Student: The target is a DUF1833 domain-containing protein: MSDTSFIYQVNGSGFANLIRTPSSYEANIRRLVFLLREPDRSTLSLMPLTDGRTIHDVTFDTLPTTFLQAAGTATAMTVELRRVDEDGEERLYTLGHAGSRAETPDVRIEFFGGTRSTLVYPPEVFDVEEAGDIFVHYFHTLTVPEQYTLREFALA

The starting binder is a nanobody, numbered sequentially along its chain: QVQLVESGGGLVQAGGSLKVSCAASGRTLSIYPTAWFRQAPGKEREFVSGIDPNGKAYYADSVKGRFTISRDNTKNTVSLQMDSLKPEDTAVYYCAADKSGPFRISDENFYEYWGQGTQVTVSS

Backbone model:
């Protein structure tokens, strides 16, 4: 039995287990990312549980500090990584493609029918197919592919 | 569905202390990222401090070392202890909470529920 299981949230709702079979994990992950095409489904978080933990062991004092998340729509979404860095600090990173960036972010990513949004740089926009590839990679490795840039979200 | 009510604001001398609290009804705050924002006259609303569901605290640089955020799950409240207050801390302080998932503690655009605000005024 693997030491790592996964849980997920859509729209920050209650947690669910990711169903564990080799042939269905990847397809299920891509299906979950694809749900963001629906106007009432705007965010997805995928969270590893280590040390044989399951959803029944999760409380707010024990929630994972590492995860991959997406927000937006199937054609335009962010992908963000939260991890604990080598210095022990928890950081959130916005993924992006290599490319030119303005001094400030100016591309609007909308979610929840446009009632909320965030600004990103143009290389930080992903579609459902590429985001799916990144989530599958994260499922297998607990990392993101190294070709992507990581821009730290300033937590203050 | 979630109702947030701030309390504890008031007038205080520079160098003094004040505690503001945010009480929730309808749902338990321990399942939500919760934060304090403030807005001074003529300025944009800004992040002050936040606490995640795991209890980790976050602070804006301008208040770090002076302010302490805490959560009391038995009272369903989140509080901000503000010490060494300065006139530039004068603002309306807002409590915000989010059920929605993306963990962006300092981004006001990720919070769904907001209180009405409580005035903090720091004199001279």
């Amino acid at each position: 039995m693997s030491d790592t299981s996964f849980i997920y949230q859509v729209n920050g709702s209650g947690f669910a287990n990711l169903i564990r079979t080799p042939s269905s994990y990847e397809a299920n992950i891509r299906r979950l990312v694809f749900l963001l095409r629906e106007p009432d489904r705007s965010t997805l978080s995928l969270m590893p549980l280590t040390d044989g933990r399951t959803i029944h062991d999760v409380t707010f004092d024990t929630l994972p500090t590492t995860f991959l998340q997406a927000a937006g729509t199937a054609t335009a979404m962010t992908v963000e990584l939260r991890r604990v860095d080598e210095d022990g600090e928890e950081r959130l990173y916005t993924l992006g493609h290599a490319g030119s960036r303005a001094e400030t972010p100016d591309v609007r990513i909308e979610f929840f029918g446009g009632t909320r949004s965030t600004l990103v740089y143009p290389p930080e926009v992903f579609d459902v197919e590429e985001a799916g590839d990144i989530f599958v990679h994260y499922f297998h490795t607990l990392t993101v592919p190294e070709q992507y840039t990581l821009r730290e979200f300033a937590l203050a | 569905q979630v109702q947030l009510v701030e309390s504890g604001g008031g007038l205080v001398q520079a160098g003094g202390s004040l505690k503001v609290s945010c009480a929730a009804s309808g749902r338990t705050l321990s399942i939500y990222p919760t934060a304090w924002f403030r807005q001074a006259p003529g300025k944009e609303r800004e992040f002050v401090s936040g606490i995640d569901p795991n209890g980790k605290a976050y602070y804006a640089d301008s208040v770090k070392g002076r302010f302490t955020i805490s959560r009391d799950n038995t009272k369903n409240t989140v509080s901000l202890q503000m010490d060494s207050l300065k006139p530039e801390d004068t603002a309306v302080y807002y409590c915000a909470a989010d059920k929605s998932g993306p963990f962006r503690i300092s981004d006001e655009n990720f919070y769904e529920y907001w209180g009405q605000g409580t005035q903090v005024t720091v004199s001279s």

All structures and binding effects here are computed, not measured.

Tell me plainly whether histidine in place of the binder's Phe103, with tyrosine in place of Asn109, helps or harms predicted binding. Both sit in CDR3, without reliable contacts.

Tutor: It harms it. Neither design docks convincingly, so contacts cannot explain why. The starting design remains the reference.

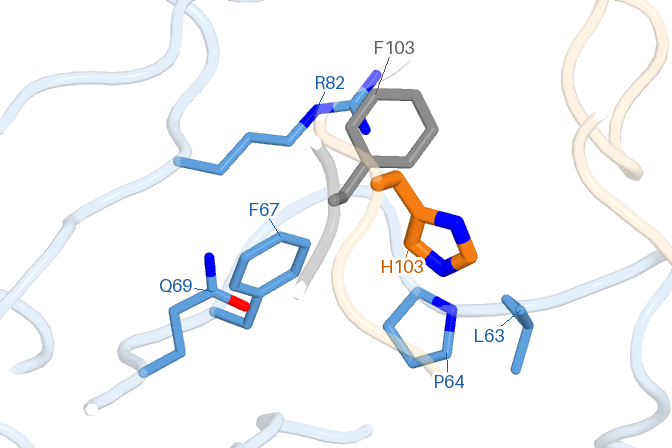
Histidine (orange) in place of binder Phe103 (gray) is shown with target Phe67, Gln69 and Arg82 (blue). Here and below, any dashes link polar atoms that lie close in one sampled model; the discussion ignores those that don't recur across predictions.

Student: Is predicted binding worse with valine in place of Ser100 and isoleucine in place of Pro102, two more CDR3 residues without clear partners?

Tutor: No, it is about the same. The binder's placement stays uncertain, and neither change is kept.

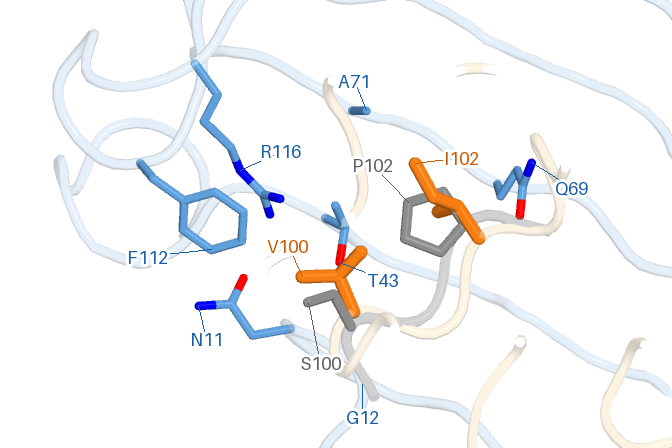
Valine in place of Ser100 and isoleucine in place of Pro102 appear with target Asn11, Thr43 and Arg116.

Student: With proline in place of Lys99, also in CDR3 and without settled contacts, would predicted binding strengthen?

Tutor: No, it would weaken. There is no dependable structure to explain this, and the reference stands.

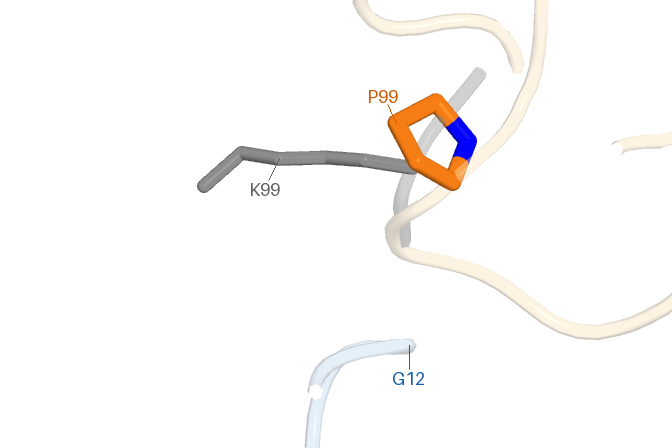
Proline in place of Lys99 appears with target Gly12.

Student: Is the binder improved by glutamate in place of Asp52, a CDR2 residue with no established partner?

Tutor: It appears so, with a large predicted gain, and this becomes the reference. The binder now docks credibly, with Glu52 forming a salt bridge to target Arg82, despite the like charge of target Glu90 nearby. The longer side chain probably reaches the arginine more easily.

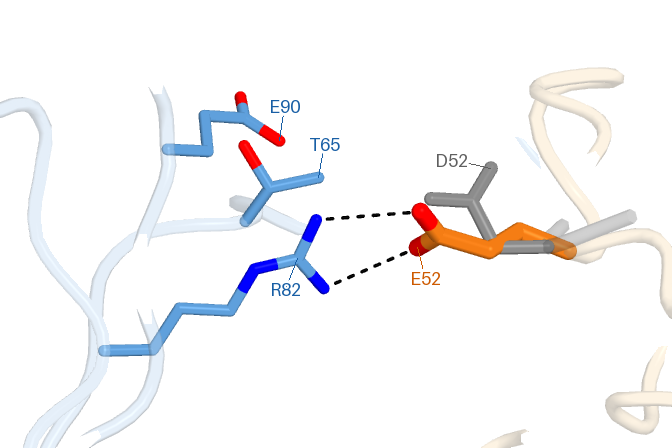
Glutamate in place of Asp52 appears with target Arg82 and Glu90.

Student: In CDR3, Arg104 forms a salt bridge with target Glu80, hydrogen-bonds to target Thr118 and rests against target Phe153. Is the variant with lysine in place of Arg104 stronger or weaker?

Tutor: Weaker, by prediction, so arginine stays. Lysine keeps those partners and adds target Leu92, so its own contacts don't explain the loss. Shifts elsewhere may matter: binder Ser100 trades its backbone bond to target Thr43 for a bond to target Arg116, and binder Pro102 replaces Phe110 against target Phe111.

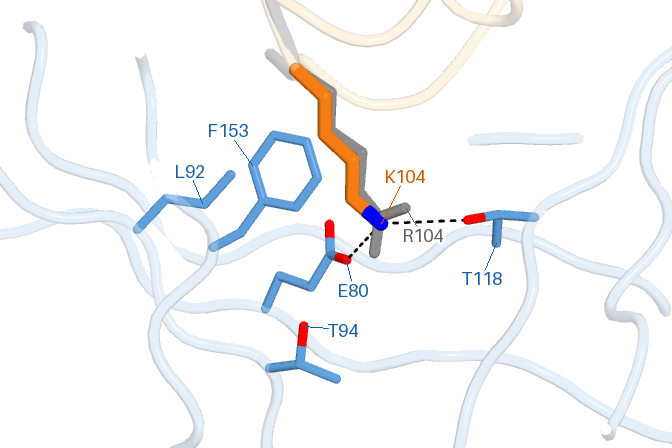
Lysine in place of Arg104 appears with target Glu80, Leu92, Thr118 and Phe153.

Student: In CDR3, Gly101 grazes target residues including Thr43 and Gln69, while Asn109 lies against target Ser117 and hydrogen-bonds to its backbone. Is threonine in place of Gly101, with leucine in place of Asn109, a gain or a loss?

Tutor: Seemingly a large loss in predicted binding, so both are dropped. The binder no longer docks reliably. Crowding at 101 or losing the bond at 109 could be responsible.

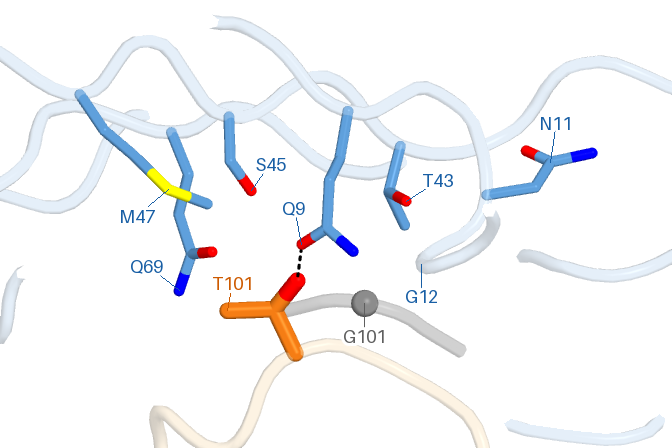
Threonine in place of Gly101 appears with target Thr43, Ser45 and Gln69.

Student: In CDR3, Lys99 brushes target Asn11 and Gly12, and Tyr111 brushes target Arg116. Does tyrosine in place of Lys99, with aspartate in place of Tyr111, help or harm?

Tutor: It greatly harms predicted binding, and the reference stands. Docking becomes uncertain, which such faint contacts don't explain, and neither change can be blamed alone.

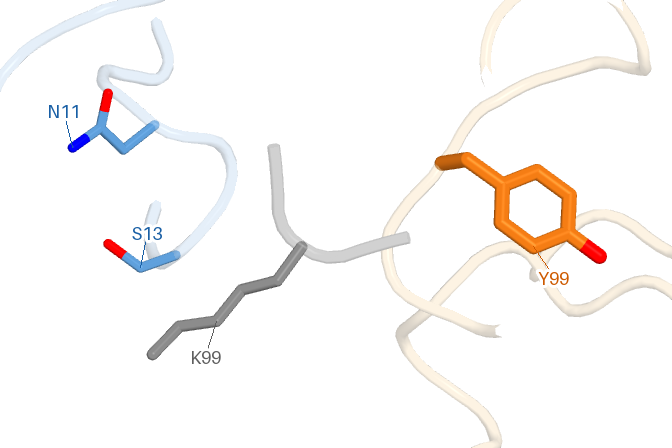
Tyrosine in place of Lys99, overlaid on the earlier design's pose, appears with target Asn11 and Ser13.

Student: Ile31 in CDR1 rests on target Phe60, and Phe110 in CDR3 on target Ala71, Phe111 and Thr118. Is the binder worse with asparagine in place of Ile31 and isoleucine in place of Phe110?

Tutor: No, it is predicted to bind better, and both changes enter the reference. Asn31 still meets target Phe60, while Ile110 only skims target Arg116. Binder Ile105 loses target Leu155, and binder Asn109 its bond to target Ser117. These contacts don't account for the gain, and neither change earns separate credit.

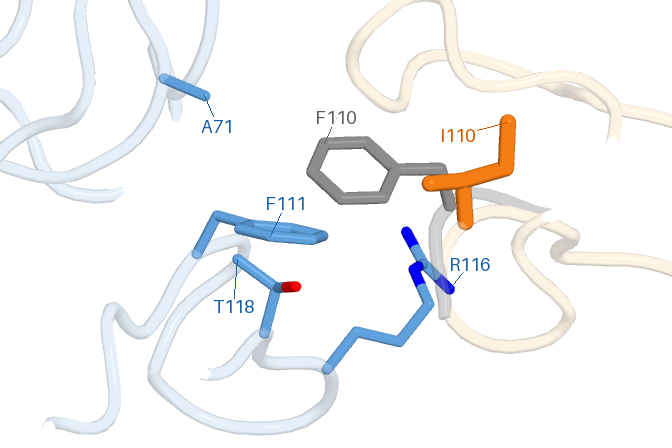
Isoleucine in place of Phe110 appears with target Ala71, Phe111, Arg116 and Thr118.

Student: Ser106 in CDR3 hydrogen-bonds to the backbone of target Ala154. Would tyrosine in place of Ser106 strengthen predicted binding?

Tutor: No, it would weaken sharply, so serine stays. Tyrosine lies against target Phe153 and Leu155 but loses the hydrogen bond. Binder Phe47 gains contact with target Leu155, while binder Tyr58 loses both that residue and Ala156. The target's tail seems to suit a small polar partner here.

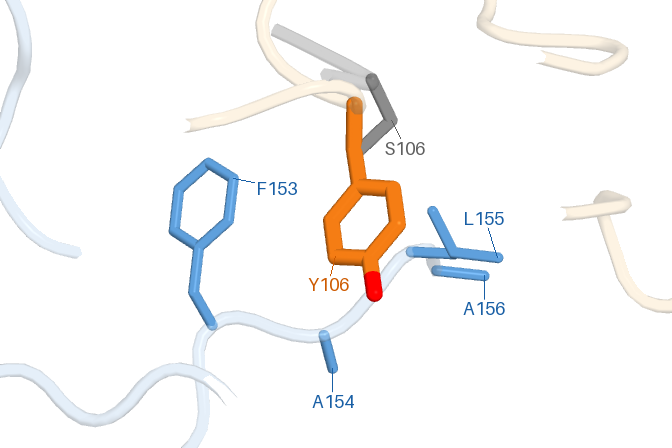
Tyrosine in place of Ser106 appears with target Phe153, Ala154, Leu155 and Ala156.

Student: Ser30 in CDR1 grazes target Phe60. Binder Phe103 nestles against target Phe67, Arg82 and Leu155, its backbone hydrogen-bonded to target Gln69. Is the binder improved by glutamate in place of both Ser30 and Phe103?

Tutor: It appears not; predicted binding worsens greatly, and neither is kept. No trustworthy docking remains. Putting a charge in the ring's largely hydrophobic site is plausibly costly, though Glu30 may contribute.

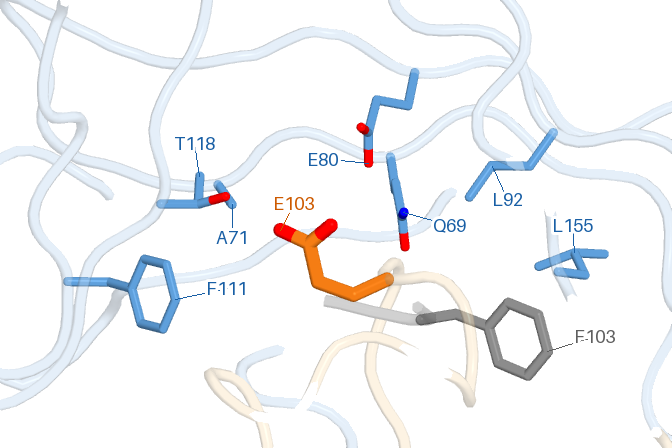
Glutamate in place of Phe103, overlaid on the earlier design's pose, appears with target Gln69, Glu80 and Leu155.

Student: Starting from those same contacts, is the variant with only isoleucine in place of Phe103 stronger or weaker?

Tutor: Weaker in the predictions, so phenylalanine stays. Isoleucine keeps target Phe67 and the bond to Gln69 but loses Arg82 and Leu155. It apparently cannot span the site as the ring does.

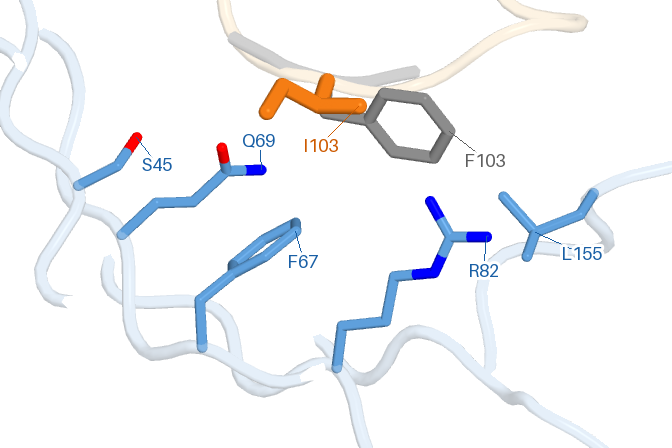
Isoleucine in place of Phe103 appears with target Phe67, Gln69, Arg82 and Leu155.

Student: Binder Gly101 now just brushes target Thr43. Is tyrosine in place of Gly101 a gain or a loss?

Tutor: Seemingly a loss in predicted binding, so glycine stays. Tyrosine presses against target Thr43, and binder Pro53 reaches target Asp61. However, binder Phe103 loses its bond to target Gln69, and binder Glu112 leaves target Arg116. The added bulk may displace the loop.

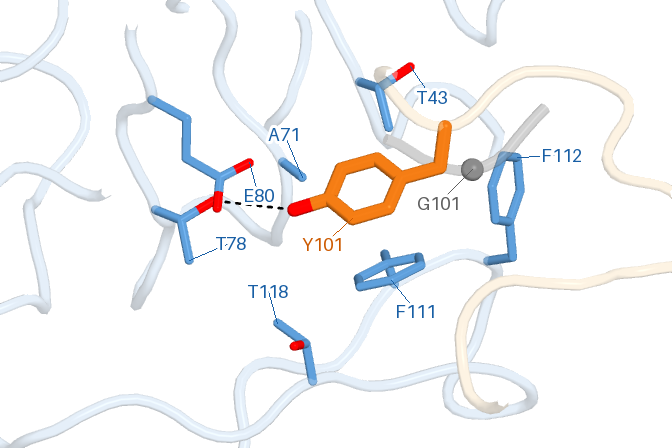
Tyrosine in place of Gly101 appears with target Thr43, Ala71 and Phe111.

Student: Binder Asn109 now only skims target Phe111, Arg116 and Ser117. Does serine in place of Asn109 help or harm predicted binding?

Tutor: Neither, really, and the reference stands. Serine hydrogen-bonds to the backbone of target Ser117, while binder Glu112 loses target Arg116. The effects may cancel.

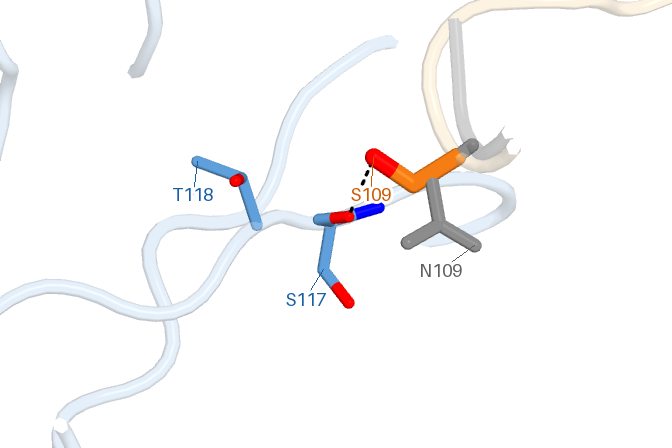
Serine in place of Asn109 appears with target Ser117 and Thr118.

Student: Binder Lys99 still lightly touches target Asn11 and Gly12. Is the current reference made worse by proline in place of Lys99?

Tutor: No, it is predicted to bind better, and this becomes the reference. Proline only grazes target Asn11, Gly12 and Ser13, but binder Pro53 gains target Asp61, and binder Ile105 regains target Leu155. Proline restricts the backbone, perhaps steadying CDR3 in a shape that pays off only alongside the changes already kept, since it harms the starting design.

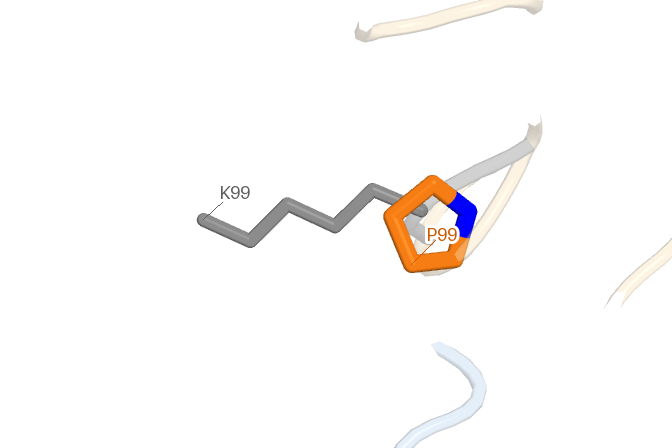
Proline in place of Lys99 appears with no target residue close enough to draw.

Student: Binder Phe103 retains its contacts with target Phe67, Gln69, Arg82 and Leu155. Would isoleucine in place of Phe103 strengthen predicted binding in this reference?

Tutor: No, it would weaken greatly, so phenylalanine stays. Isoleucine again loses target Arg82 and Leu155. Binder Pro53 also leaves target Asp61, and binder Pro102 leaves target Thr43. Target Glu90 gains packing from binder Lys56 and is no longer close to binder Glu52, but that apparently cannot make up for the missing ring.

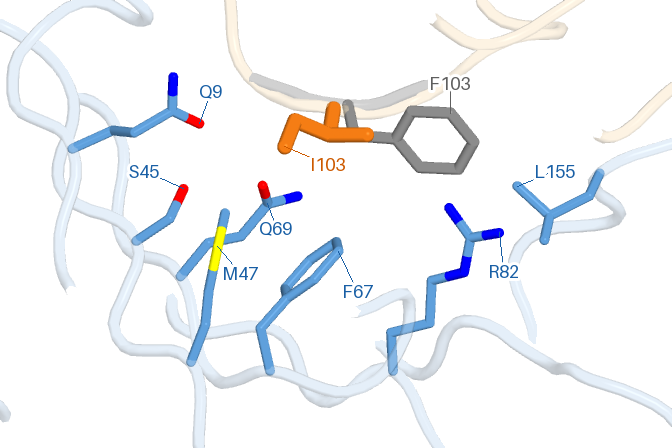
Isoleucine in place of Phe103 appears with target Met47, Phe67, Arg82 and Leu155.

Student: Which design is best overall?

Tutor: The one with asparagine in place of Ile31, glutamate in place of Asp52, proline in place of Lys99 and isoleucine in place of Phe110. It is predicted to bind far better than the start, with moderate confidence in its interface.

Its sequence is: QVQLVESGGGLVQAGGSLKVSCAASGRTLSNYPTAWFRQAPGKEREFVSGIEPNGKAYYADSVKGRFTISRDNTKNTVSLQMDSLKPEDTAVYYCAADPSGPFRISDENIYEYWGQGTQVTVSS

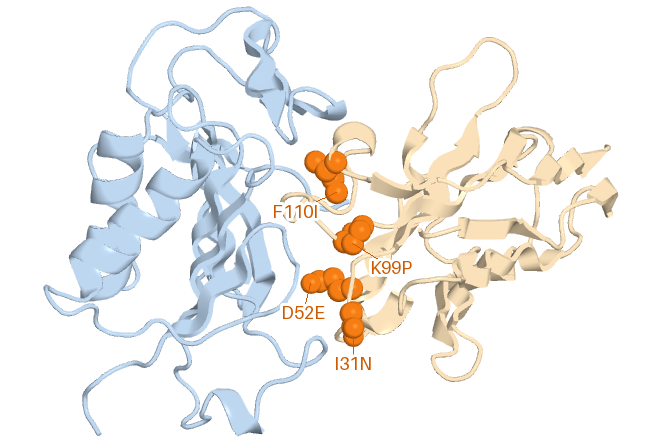
The whole complex shows the target in pale blue and the binder in pale orange, with side chains that differ from the start as orange spheres.

Student: What does this target want from a binder?

Tutor: The predictions favor an interface carried by CDR3 and supported by CDR2. On the binder, they favor glutamate at 52 to pair with target Arg82, and phenylalanine at 103 to span target Phe67, Arg82 and Leu155. They prefer arginine to lysine at 104, facing target Glu80, and a small hydrogen-bonding serine at 106 for the backbone of target Ala154.

They also favor glycine at binder position 101, Asn31 and Ile110 as a pair, and proline at 99 once the other changes are present. Asparagine and serine do about equally well at 109. They argue against bulk at 101 or 106 and against giving up the ring at 103, even for another hydrophobic side chain.